Interviewer: What surface of the target does this antibody cover?

Designer: Mostly a helix near the N-terminus, where acidic side chains lie among leucines and arginines. The target is an Immunity protein 35 domain-containing protein from Actinomycetes. Every structure and outcome here is a computational prediction, with no laboratory measurement behind it.

Interviewer: The target sequence is: MTQDELELDMRRLNLPTFAYSLGSDRDEAYCLTHEADGWHVYYSERGNRNSEEVFSTEAAACARLRERVLSDGAVRQWMSGHGNP

The starting antibody Fv, numbered sequentially along each chain, is: VH: QVQLLQGGAGLLKPSETLSLTCAVYGGSISDYYWSWIRQPPGKGLEWIGEINPFGITHYNPSLESRISISVDTSKNQVFLRVRFVTAADTAVYFCSGLSFSSERNPLLNIWGQGTMVTVSS VL: DIVMTQSPLSLPVTPGEPASISCRSSQSLRNSRGRNSLVWYLQKPGQAPHLLIYLNSKRASGVPGRFSGSGSGTDFTLKISRVEVEDVGVYYCMQDFQVPLTFGQGTKLEIK

Predicted complex (target, then binder):
Amino acid sequence: MTQDELELDMRRLNLPTFAYSLGSDRDEAYCLTHEADGWHVYYSERGNRNSEEVFSTEAAACARLRERVLSDGAVRQWMSGHGNP
Amino acid sequence: QVQLLQGGAGLLKPSETLSLTCAVYGGSISDYYWSWIRQPPGKGLEWIGEINPFGITHYNPSLESRISISVDTSKNQVFLRVRFVTAADTAVYFCSGLSFSSERNPLLNIWGQGTMVTVSS
Amino acid sequence: DIVMTQSPLSLPVTPGEPASISCRSSQSLRNSRGRNSLVWYLQKPGQAPHLLIYLNSKRASGVPGRFSGSGSGTDFTLKISRVEVEDVGVYYCMQDFQVPLTFGQGTKLEIK
Repeated sequence: MTQDELELDMRRLNLPTFAYSLGSDRDEAYCLTHEADGWHVYYSERGNRNSEEVFSTEAAACARLRERVLSDGAVRQWMSGHGNP
Repeated sequence: QVQLLQGGAGLLKPSETLSLTCAVYGGSISDYYWSWIRQPPGKGLEWIGEINPFGITHYNPSLESRISISVDTSKNQVFLRVRFVTAADTAVYFCSGLSFSSERNPLLNIWGQGTMVTVSS
Repeated sequence: DIVMTQSPLSLPVTPGEPASISCRSSQSLRNSRGRNSLVWYLQKPGQAPHLLIYLNSKRASGVPGRFSGSGSGTDFTLKISRVEVEDVGVYYCMQDFQVPLTFGQGTKLEIK
């Protein structure tokens, strides 16, 4: 899974777009960034990176970001209230 | 290789319920977007709806009140039901699966062979 | 609903020659990453459709390099650099930008 596929997947799942950020940091979101030492997956809050994981491949990072977003309790609650695309 | 085999009734009377199955072989049903698409004879393709990996459905608004898409993970099958059929529902019905790329596999889009459904006038 | 409009609807070609199929959407298909949510399918005679191109420019696994997709926003093109006999069938564009997913009318490619 590439970041472009992940964006397509997230959109078809009707996930709240405020819950994730691909390619840049965003406060109060699950983020995926490509940096010198690999692909980083973390939750951002107030300039801090929580539960940060680093992957050697884009595919592994995308799969992990997807898993973390879909497993988040607030996201799952939001999805049950808004339907899915 | 994942393969899809379609089944279900092909000839219906008006007002009956169309029930189609799509059996999934050689793969897990849970990682796919499952869609149904139909094609009236000699015409183009129409998206009926989908069920996503969360089990949430989205339907074409033109059919939404009459459509049900579901999965049975124990049987590895996808289902389509269309209530209150008319002659306008006469078409070939396809099931289709979409799986995004992984470390092991590229993006995959697989289609069943199609089931001709005829609704008598 | 996003309306997808294809042209031409019928495309007779000679093997070895290039072919070009146009698809236009009633609104932009460009997503937040700058990619276009546009898909191309080929339906060969008597068969189910099969995927050629996704995200406007990415070839599906096993699709020959002679197929390419281009365009942006509302105007998209499928090109076949050198048509082969096995390329006959009906070509459909589809948008997967928003529900409901919608197809173009189809373009029938035939050998002259």

How do they meet?

Designer: The light chain faces target Asp4, Glu7, Leu8 and Arg11. The heavy chain covers target Glu5, Asp9, Arg12 and Leu13, and reaches Leu70 on another helix.

Interviewer: What about heavy-chain Phe54Leu + His58Tyr + Ser101Gly?

Designer: Phe54 rests on target Leu70 and Met79, His58 grazes target Arg12 and Asn84, and Ser101 hydrogen-bonds to target Met1 and Glu5. This design scores far above the start and becomes the incumbent. Leu54 lies against target Leu13 and Leu70, while Tyr58 and Gly101 make only faint contact. Leucine may fit that hydrophobic patch better, but no edit is isolated.

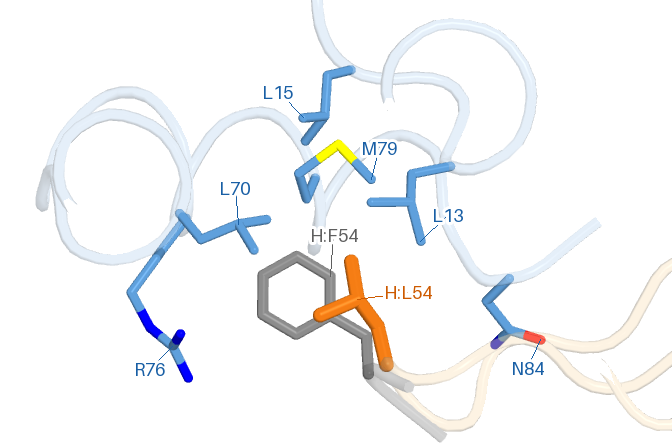
Heavy-chain Phe54Leu, old side chain gray and new one orange, with target residues including Leu13, Leu70 and Met79 in blue. Each close-up shows one of several predicted models, with close polar atoms joined by dashes; the text goes by what most predictions agree on, which may be fewer bonds.

Interviewer: And heavy-chain Glu50Trp + light-chain Asn31Ser?

Designer: Glu50 forms a salt bridge with target Arg12, and Asn31 brushes target Glu7. The pair is predicted to be severely damaging, and no reliable binding arrangement emerges. Replacing the arginine's charge partner with a bulky ring is a plausible cause.

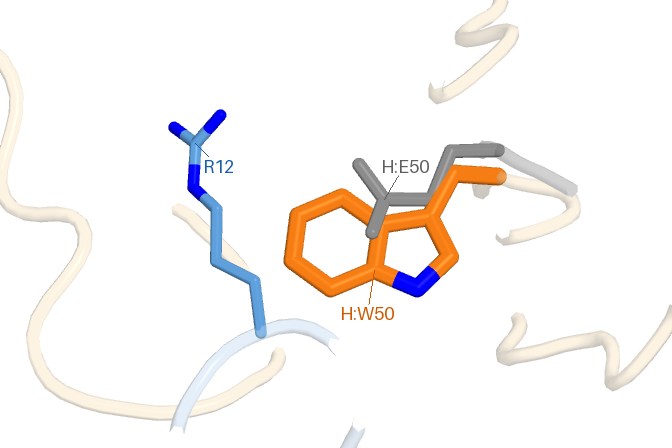
Heavy-chain Glu50Trp beside target Arg12.

Interviewer: How does heavy-chain Ser35Ala + Leu54Met + light-chain Leu55Ile fare?

Designer: Ser35 skims target Arg12, Leu54 touches target Leu13 and Leu70, and Leu55 covers target Asp4 and Leu8. It scores far below the incumbent. Ala35 has no stable contact, Met54 keeps only Leu70, and Ile55 adds target Glu5. Light-chain Ser32 loses its hydrogen bond to target Glu7. These mixed changes don't readily explain so large a drop.

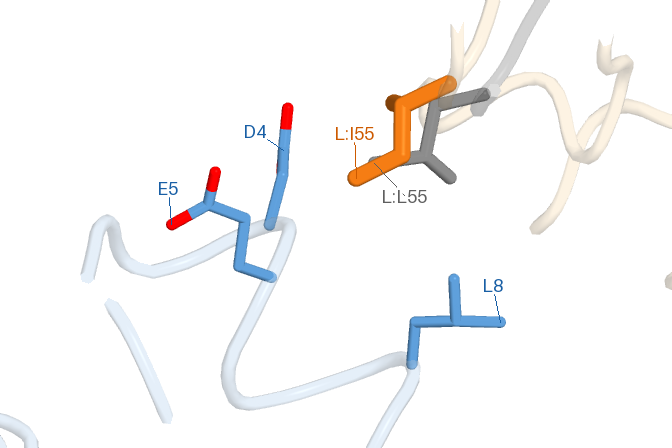
Light-chain Leu55Ile with target Asp4, Glu5 and Leu8.

Interviewer: What happens with light-chain Arg33Asn + Leu55Tyr?

Designer: Arg33 pairs with target Asp4, lies along Gln3 and Glu7, and bonds to the Leu22 backbone. Leu55 sits on target Asp4 and Leu8. The prediction is heavily damaging, with the antibody's placement left uncertain. Asparagine lacks arginine's reach and charge, and tyrosine may crowd the helix.

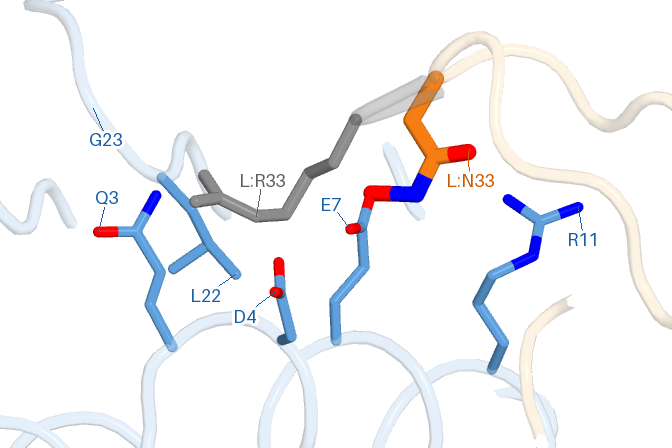
Light-chain Arg33Asn near target Gln3, Asp4, Glu7 and Leu22.

Interviewer: Take heavy-chain Phe100Ile + light-chain Asp96Glu.

Designer: Phe100 lies across target Leu8, Asp9 and Arg12, while Asp96 only just reaches Leu8 and Arg12. The pair is predicted to be tolerated, scoring about level, so the incumbent stays. Ile100 trades Arg12 for target Glu5, and the longer Glu96 touches Leu8 and forms a salt bridge with Arg12. Gains and losses may cancel.

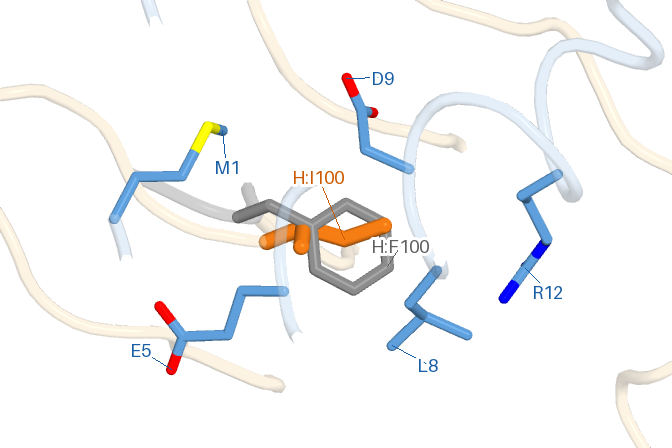
Heavy-chain Phe100Ile with target Glu5, Leu8, Asp9 and Arg12.

Interviewer: And light-chain Phe97Trp + Leu101Val?

Designer: Phe97 leans on target Arg11 and hydrogen-bonds to it through its backbone. Leu101 grazes target Arg12. This scores below the incumbent. Trp97 keeps the same contacts, Val101 has none that persist, and light-chain Arg33 loses its bond to target Leu22. The larger ring seems to add little.

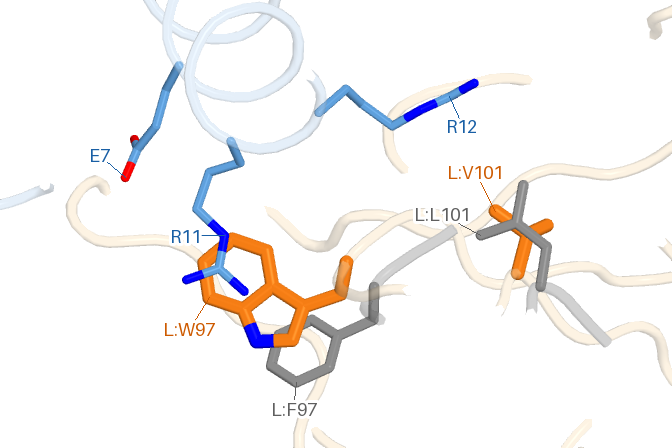
Light-chain Phe97Trp + Leu101Val near target Glu7, Arg11 and Arg12.

Interviewer: What of light-chain Asn31Thr + Arg35Asn?

Designer: Asn31 hardly meets target Glu7, and Arg35 makes a salt bridge with target Asp4. The pair is predicted to be advantageous and is carried forward. Thr31 hydrogen-bonds to Glu7 and nestles against it and target Arg11, while Asn35 bonds to both Asp4 and Glu7. Short polar groups shared between these carboxylates apparently outweigh the lost salt bridge.

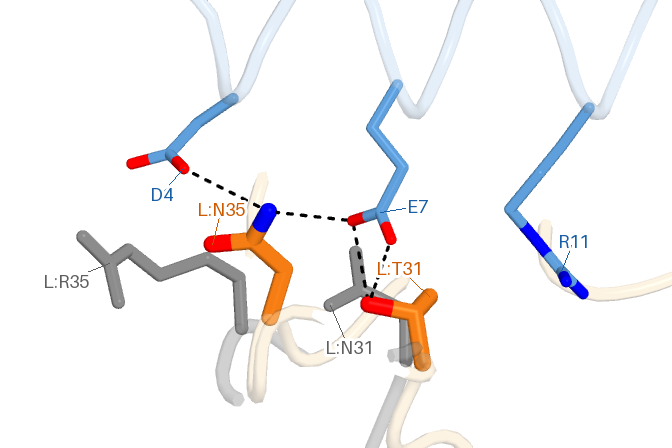
Light-chain Asn31Thr + Arg35Asn with target Asp4, Glu7 and Arg11.

Interviewer: How about heavy-chain Tyr33Phe + light-chain Asn35Gly?

Designer: Tyr33 hydrogen-bonds to target Asp9 and covers Arg12 and Leu13. Asn35 links target Asp4 and Glu7. The design scores below the incumbent. Phe33 keeps the packing without the hydrogen bonds, and Gly35 makes no lasting contact. Either loss could be responsible.

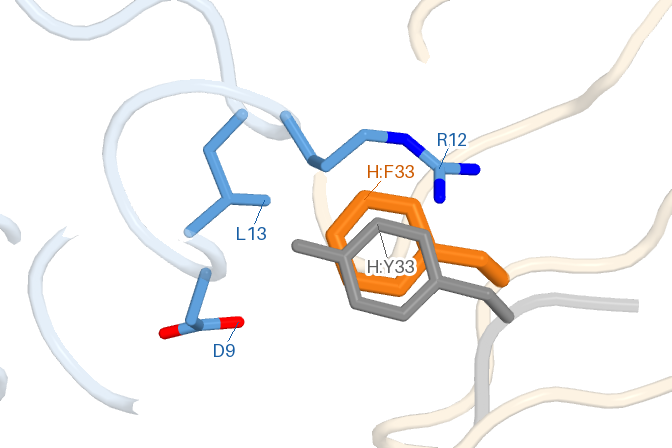
Heavy-chain Tyr33Phe with target Asp9, Arg12 and Leu13.

Interviewer: And heavy-chain Leu98Trp + light-chain Arg33Lys?

Designer: Leu98 brushes target Arg12, and Arg33 engages target Gln3, Asp4, Glu7 and Leu22. These edits are predicted to be tolerated, with no real change, and aren't kept. Trp98 remains peripheral. Lys33 loses the hydrogen bond to Leu22 but retains the packing and the Asp4 salt bridge, suggesting that either long, positive side chain serves.

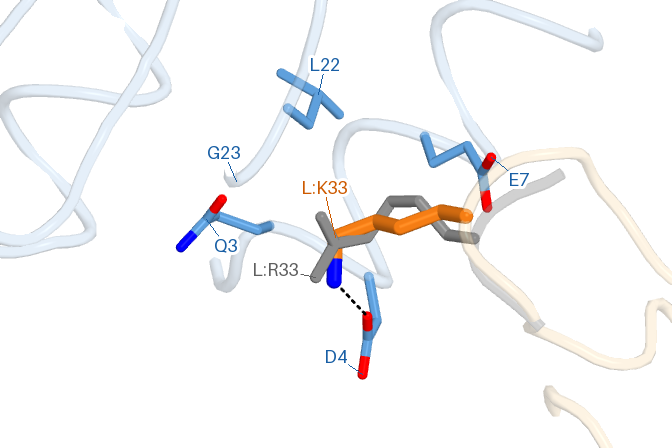
Light-chain Arg33Lys near target Gln3, Asp4, Glu7 and Leu22.

Interviewer: Consider heavy-chain Tyr58Ser + light-chain Ser37Glu + Leu55Ser.

Designer: Tyr58 now touches target Pro85, Ser37 skims target Leu8, and Leu55 covers target Asp4, Glu5 and Leu8. The result scores far below the incumbent. Both new serines give up most or all contact, and Glu37, though it reaches Leu8, brings negative charge near target Glu7. Repulsion and lost packing probably both contribute.

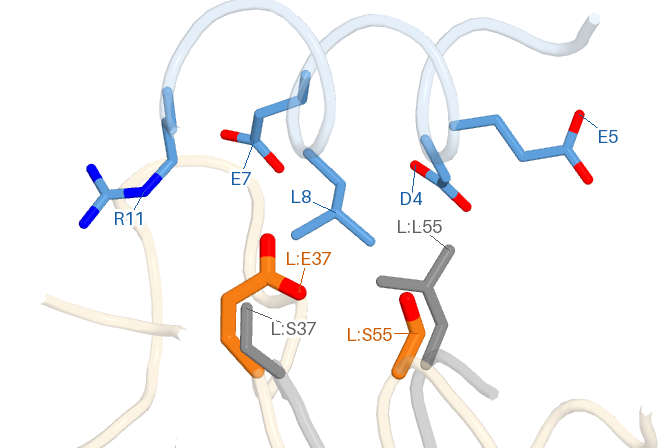
Light-chain Ser37Glu + Leu55Ser with target Asp4, Glu5, Glu7 and Leu8.

Interviewer: What does heavy-chain Pro53Lys + light-chain Asn35Ser do?

Designer: Pro53 sits against target Leu13, and Asn35 bonds to target Asp4 and Glu7. The combination is predicted to be very damaging, leaving no dependable model of the complex. Lysine may suit that hydrophobic spot poorly, and serine may be too short to link the acids.

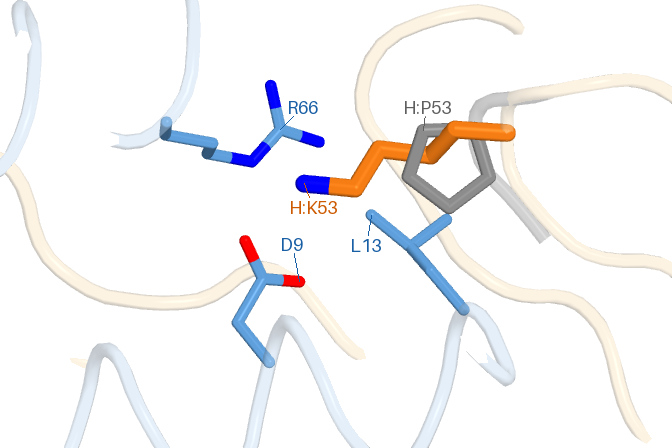
Heavy-chain Pro53Lys near target Asp9, Leu13 and Arg66.

Interviewer: And heavy-chain Tyr33Phe + Phe100Tyr?

Designer: Tyr33 bonds to target Asp9 and covers Arg12 and Leu13, while Phe100 rests on target Leu8 and Asp9. This scores above the incumbent and replaces it. Phe33 again gives up the Asp9 bonds, but Tyr100 adds packing and a hydrogen bond to Arg12. Heavy-chain Ser102 gains a backbone bond to target Met1, and light-chain Asp96 settles against Leu8. The hydroxyl at heavy-chain 33 thus seems dispensable here, which points to Asn35Gly as the likelier problem earlier.

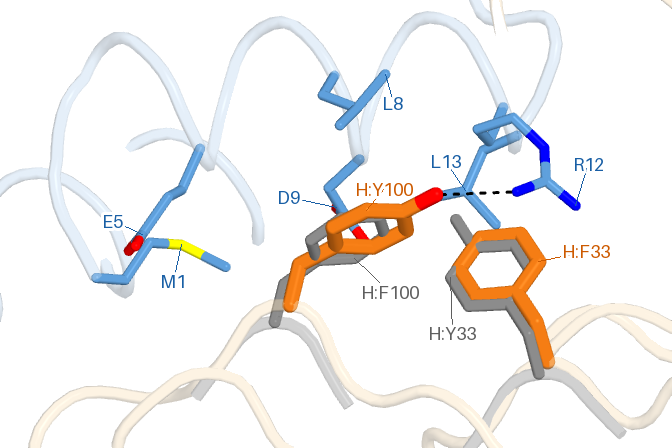
Heavy-chain Tyr33Phe + Phe100Tyr with target Leu8, Asp9, Arg12 and Leu13.

Interviewer: What about heavy-chain Tyr100Phe + light-chain Asn35Lys?

Designer: Tyr100 spans target Leu8, Asp9 and Arg12, bonding to the arginine, and Asn35 joins target Asp4 and Glu7. It scores far below the incumbent. Phe100 keeps the packing but loses the bond. Lys35 forms a salt bridge with Asp4 and abandons Glu7, resembling the original arginine. Both losses may matter.

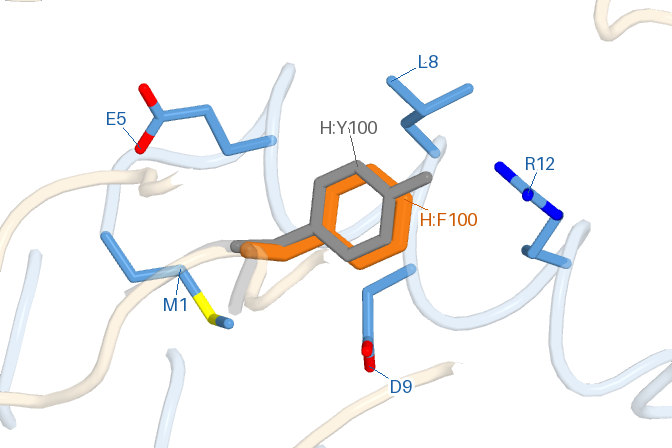
Heavy-chain Tyr100Phe with target Leu8, Asp9 and Arg12.

Interviewer: How does heavy-chain Phe33Asp + Tyr58Phe + light-chain Leu101Pro turn out?

Designer: Phe33 covers target Arg12 and Leu13, Tyr58 lightly touches target Leu13 and Asn14, and Leu101 grazes Arg12. The edits are predicted to be strongly damaging, and the binding position becomes uncertain. Aspartate removes a ring from over Leu13 and could repel target Asp9, while proline might distort its loop.

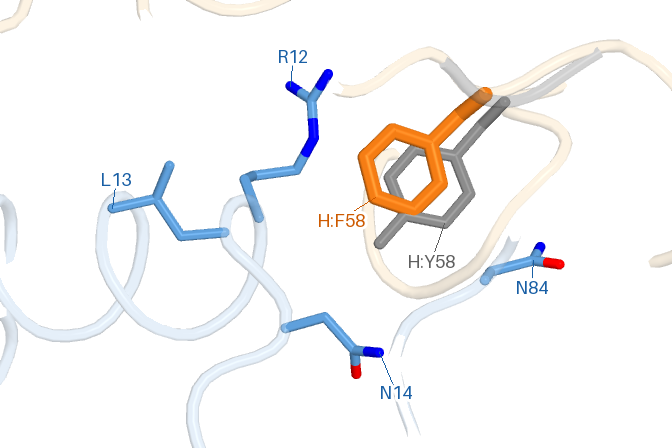
Heavy-chain Tyr58Phe, laid onto the earlier design's pose, near target Arg12, Leu13 and Asn14.

Interviewer: And heavy-chain Phe33Tyr + Tyr100Phe + Glu103Pro?

Designer: Phe33 lies on target Arg12 and Leu13, Tyr100 bonds to Arg12, and Glu103 meets target Ala59 and Ala60. This scores below the incumbent. Tyr33 regains its bonds to target Asp9, but Phe100 loses Arg12 and Pro103 keeps only Ala59. Undoing the previous gain could account for this, though proline may contribute.

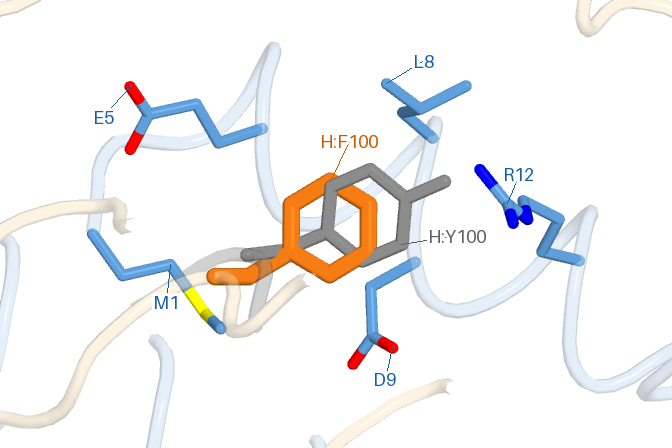
Heavy-chain Tyr100Phe beside target Leu8, Asp9 and Arg12.

Interviewer: What comes of light-chain Arg33Tyr + Asn35Thr?

Designer: Arg33 engages target Asp4, Glu7 and Leu22, and Asn35 bonds to Asp4 and Glu7. The pair is predicted to be damaging. Tyr33 still reaches Glu7 and Leu22 but has no salt bridge, Thr35 merely touches Asp4, and light-chain Thr31 loses its contacts. New polar contacts elsewhere apparently don't compensate for this loop's thinner network.

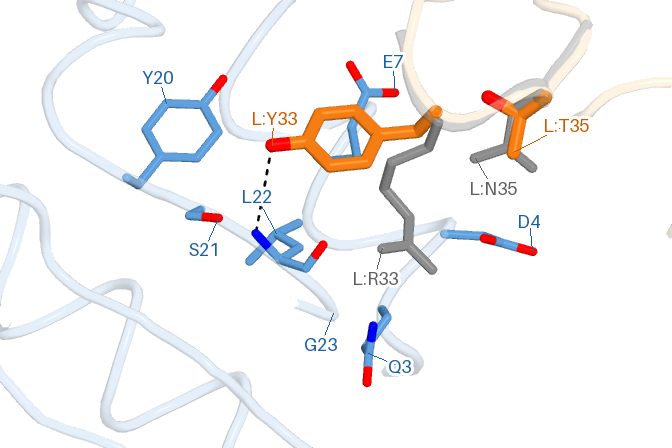
Light-chain Arg33Tyr + Asn35Thr near target Asp4, Glu7 and Leu22.

Interviewer: And heavy-chain Tyr100Phe + Leu108Val?

Designer: Tyr100 covers target Leu8, Asp9 and Arg12 and bonds to Arg12, whereas Leu108 has no consistent contact. The design scores below the incumbent. Phe100 loses the hydrogen bond, light-chain Asp96 slips off Leu8, and Val108 also stays clear of the target. That implicates the tyrosine hydroxyl, although valine could act indirectly.

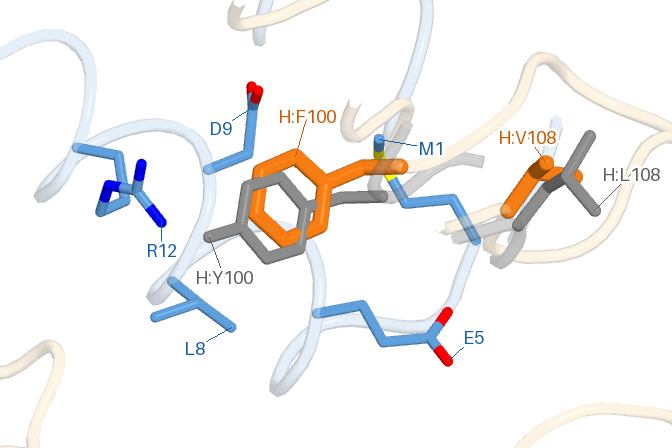
Heavy-chain Tyr100Phe + Leu108Val, with target Leu8, Asp9 and Arg12.

Interviewer: What about heavy-chain Tyr100Asn + light-chain Ser32Arg?

Designer: Tyr100 lies over target Leu8, Asp9 and Arg12, and Ser32 hydrogen-bonds to target Glu7. This is predicted to be severely damaging, and the antibody shifts. Asn100 bonds to Asp9 but leaves Leu8 and Arg12, while Arg32 loses Glu7 and approaches target Arg26. Lost coverage and repulsion between arginines are both plausible causes.

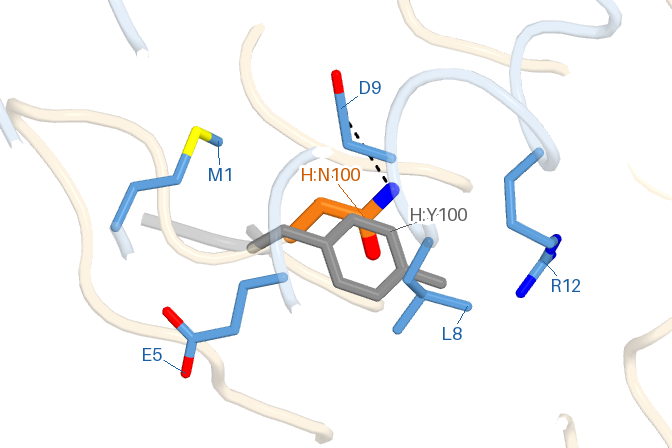
Heavy-chain Tyr100Asn with target Leu8, Asp9 and Arg12.

Interviewer: Which design is best overall?

Designer: The one carrying heavy-chain Tyr33Phe + Phe54Leu + His58Tyr + Phe100Tyr + Ser101Gly and light-chain Asn31Thr + Arg35Asn. It scores far above the start, with a confidently predicted interface.

Its sequence is: VH: QVQLLQGGAGLLKPSETLSLTCAVYGGSISDYFWSWIRQPPGKGLEWIGEINPLGITYYNPSLESRISISVDTSKNQVFLRVRFVTAADTAVYFCSGLSYGSERNPLLNIWGQGTMVTVSS VL: DIVMTQSPLSLPVTPGEPASISCRSSQSLRTSRGNNSLVWYLQKPGQAPHLLIYLNSKRASGVPGRFSGSGSGTDFTLKISRVEVEDVGVYYCMQDFQVPLTFGQGTKLEIK

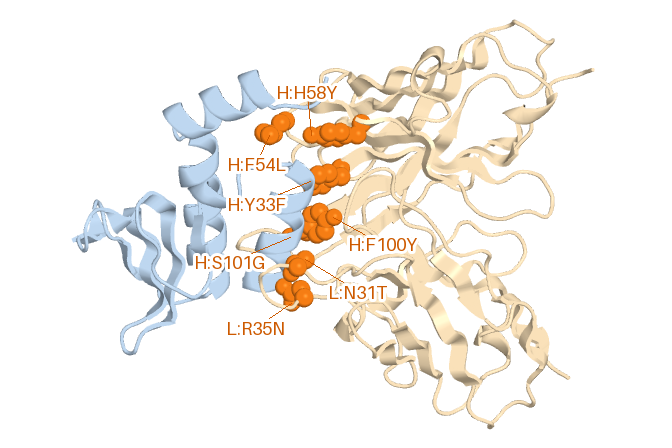
The whole final complex, target pale blue and binder pale orange, with side chains that differ from the start as orange spheres.

Interviewer: So what does this target want from a binder?

Designer: Since the edits come in groups, individual preferences are inferences. Around target Asp4 and Glu7, the predictions favor short hydrogen-bonding side chains, light-chain Thr31, Ser32 and Asn35, with arginine or lysine at light-chain 33. Around target Arg12, they favor the acidic heavy-chain Glu50 and the ring and hydroxyl of heavy-chain Tyr100. Target Leu13 and Leu70 suit hydrophobic cover from heavy-chain Phe33, Pro53 and Leu54, while light-chain Leu55 covers target Leu8 and light-chain Phe97 meets target Arg11.

The predictions argue against putting charge on the Leu13 patch, bringing like charges together near target Glu7 or Arg26, removing heavy-chain Glu50, or trading the side chains over Leu8 for small polar ones.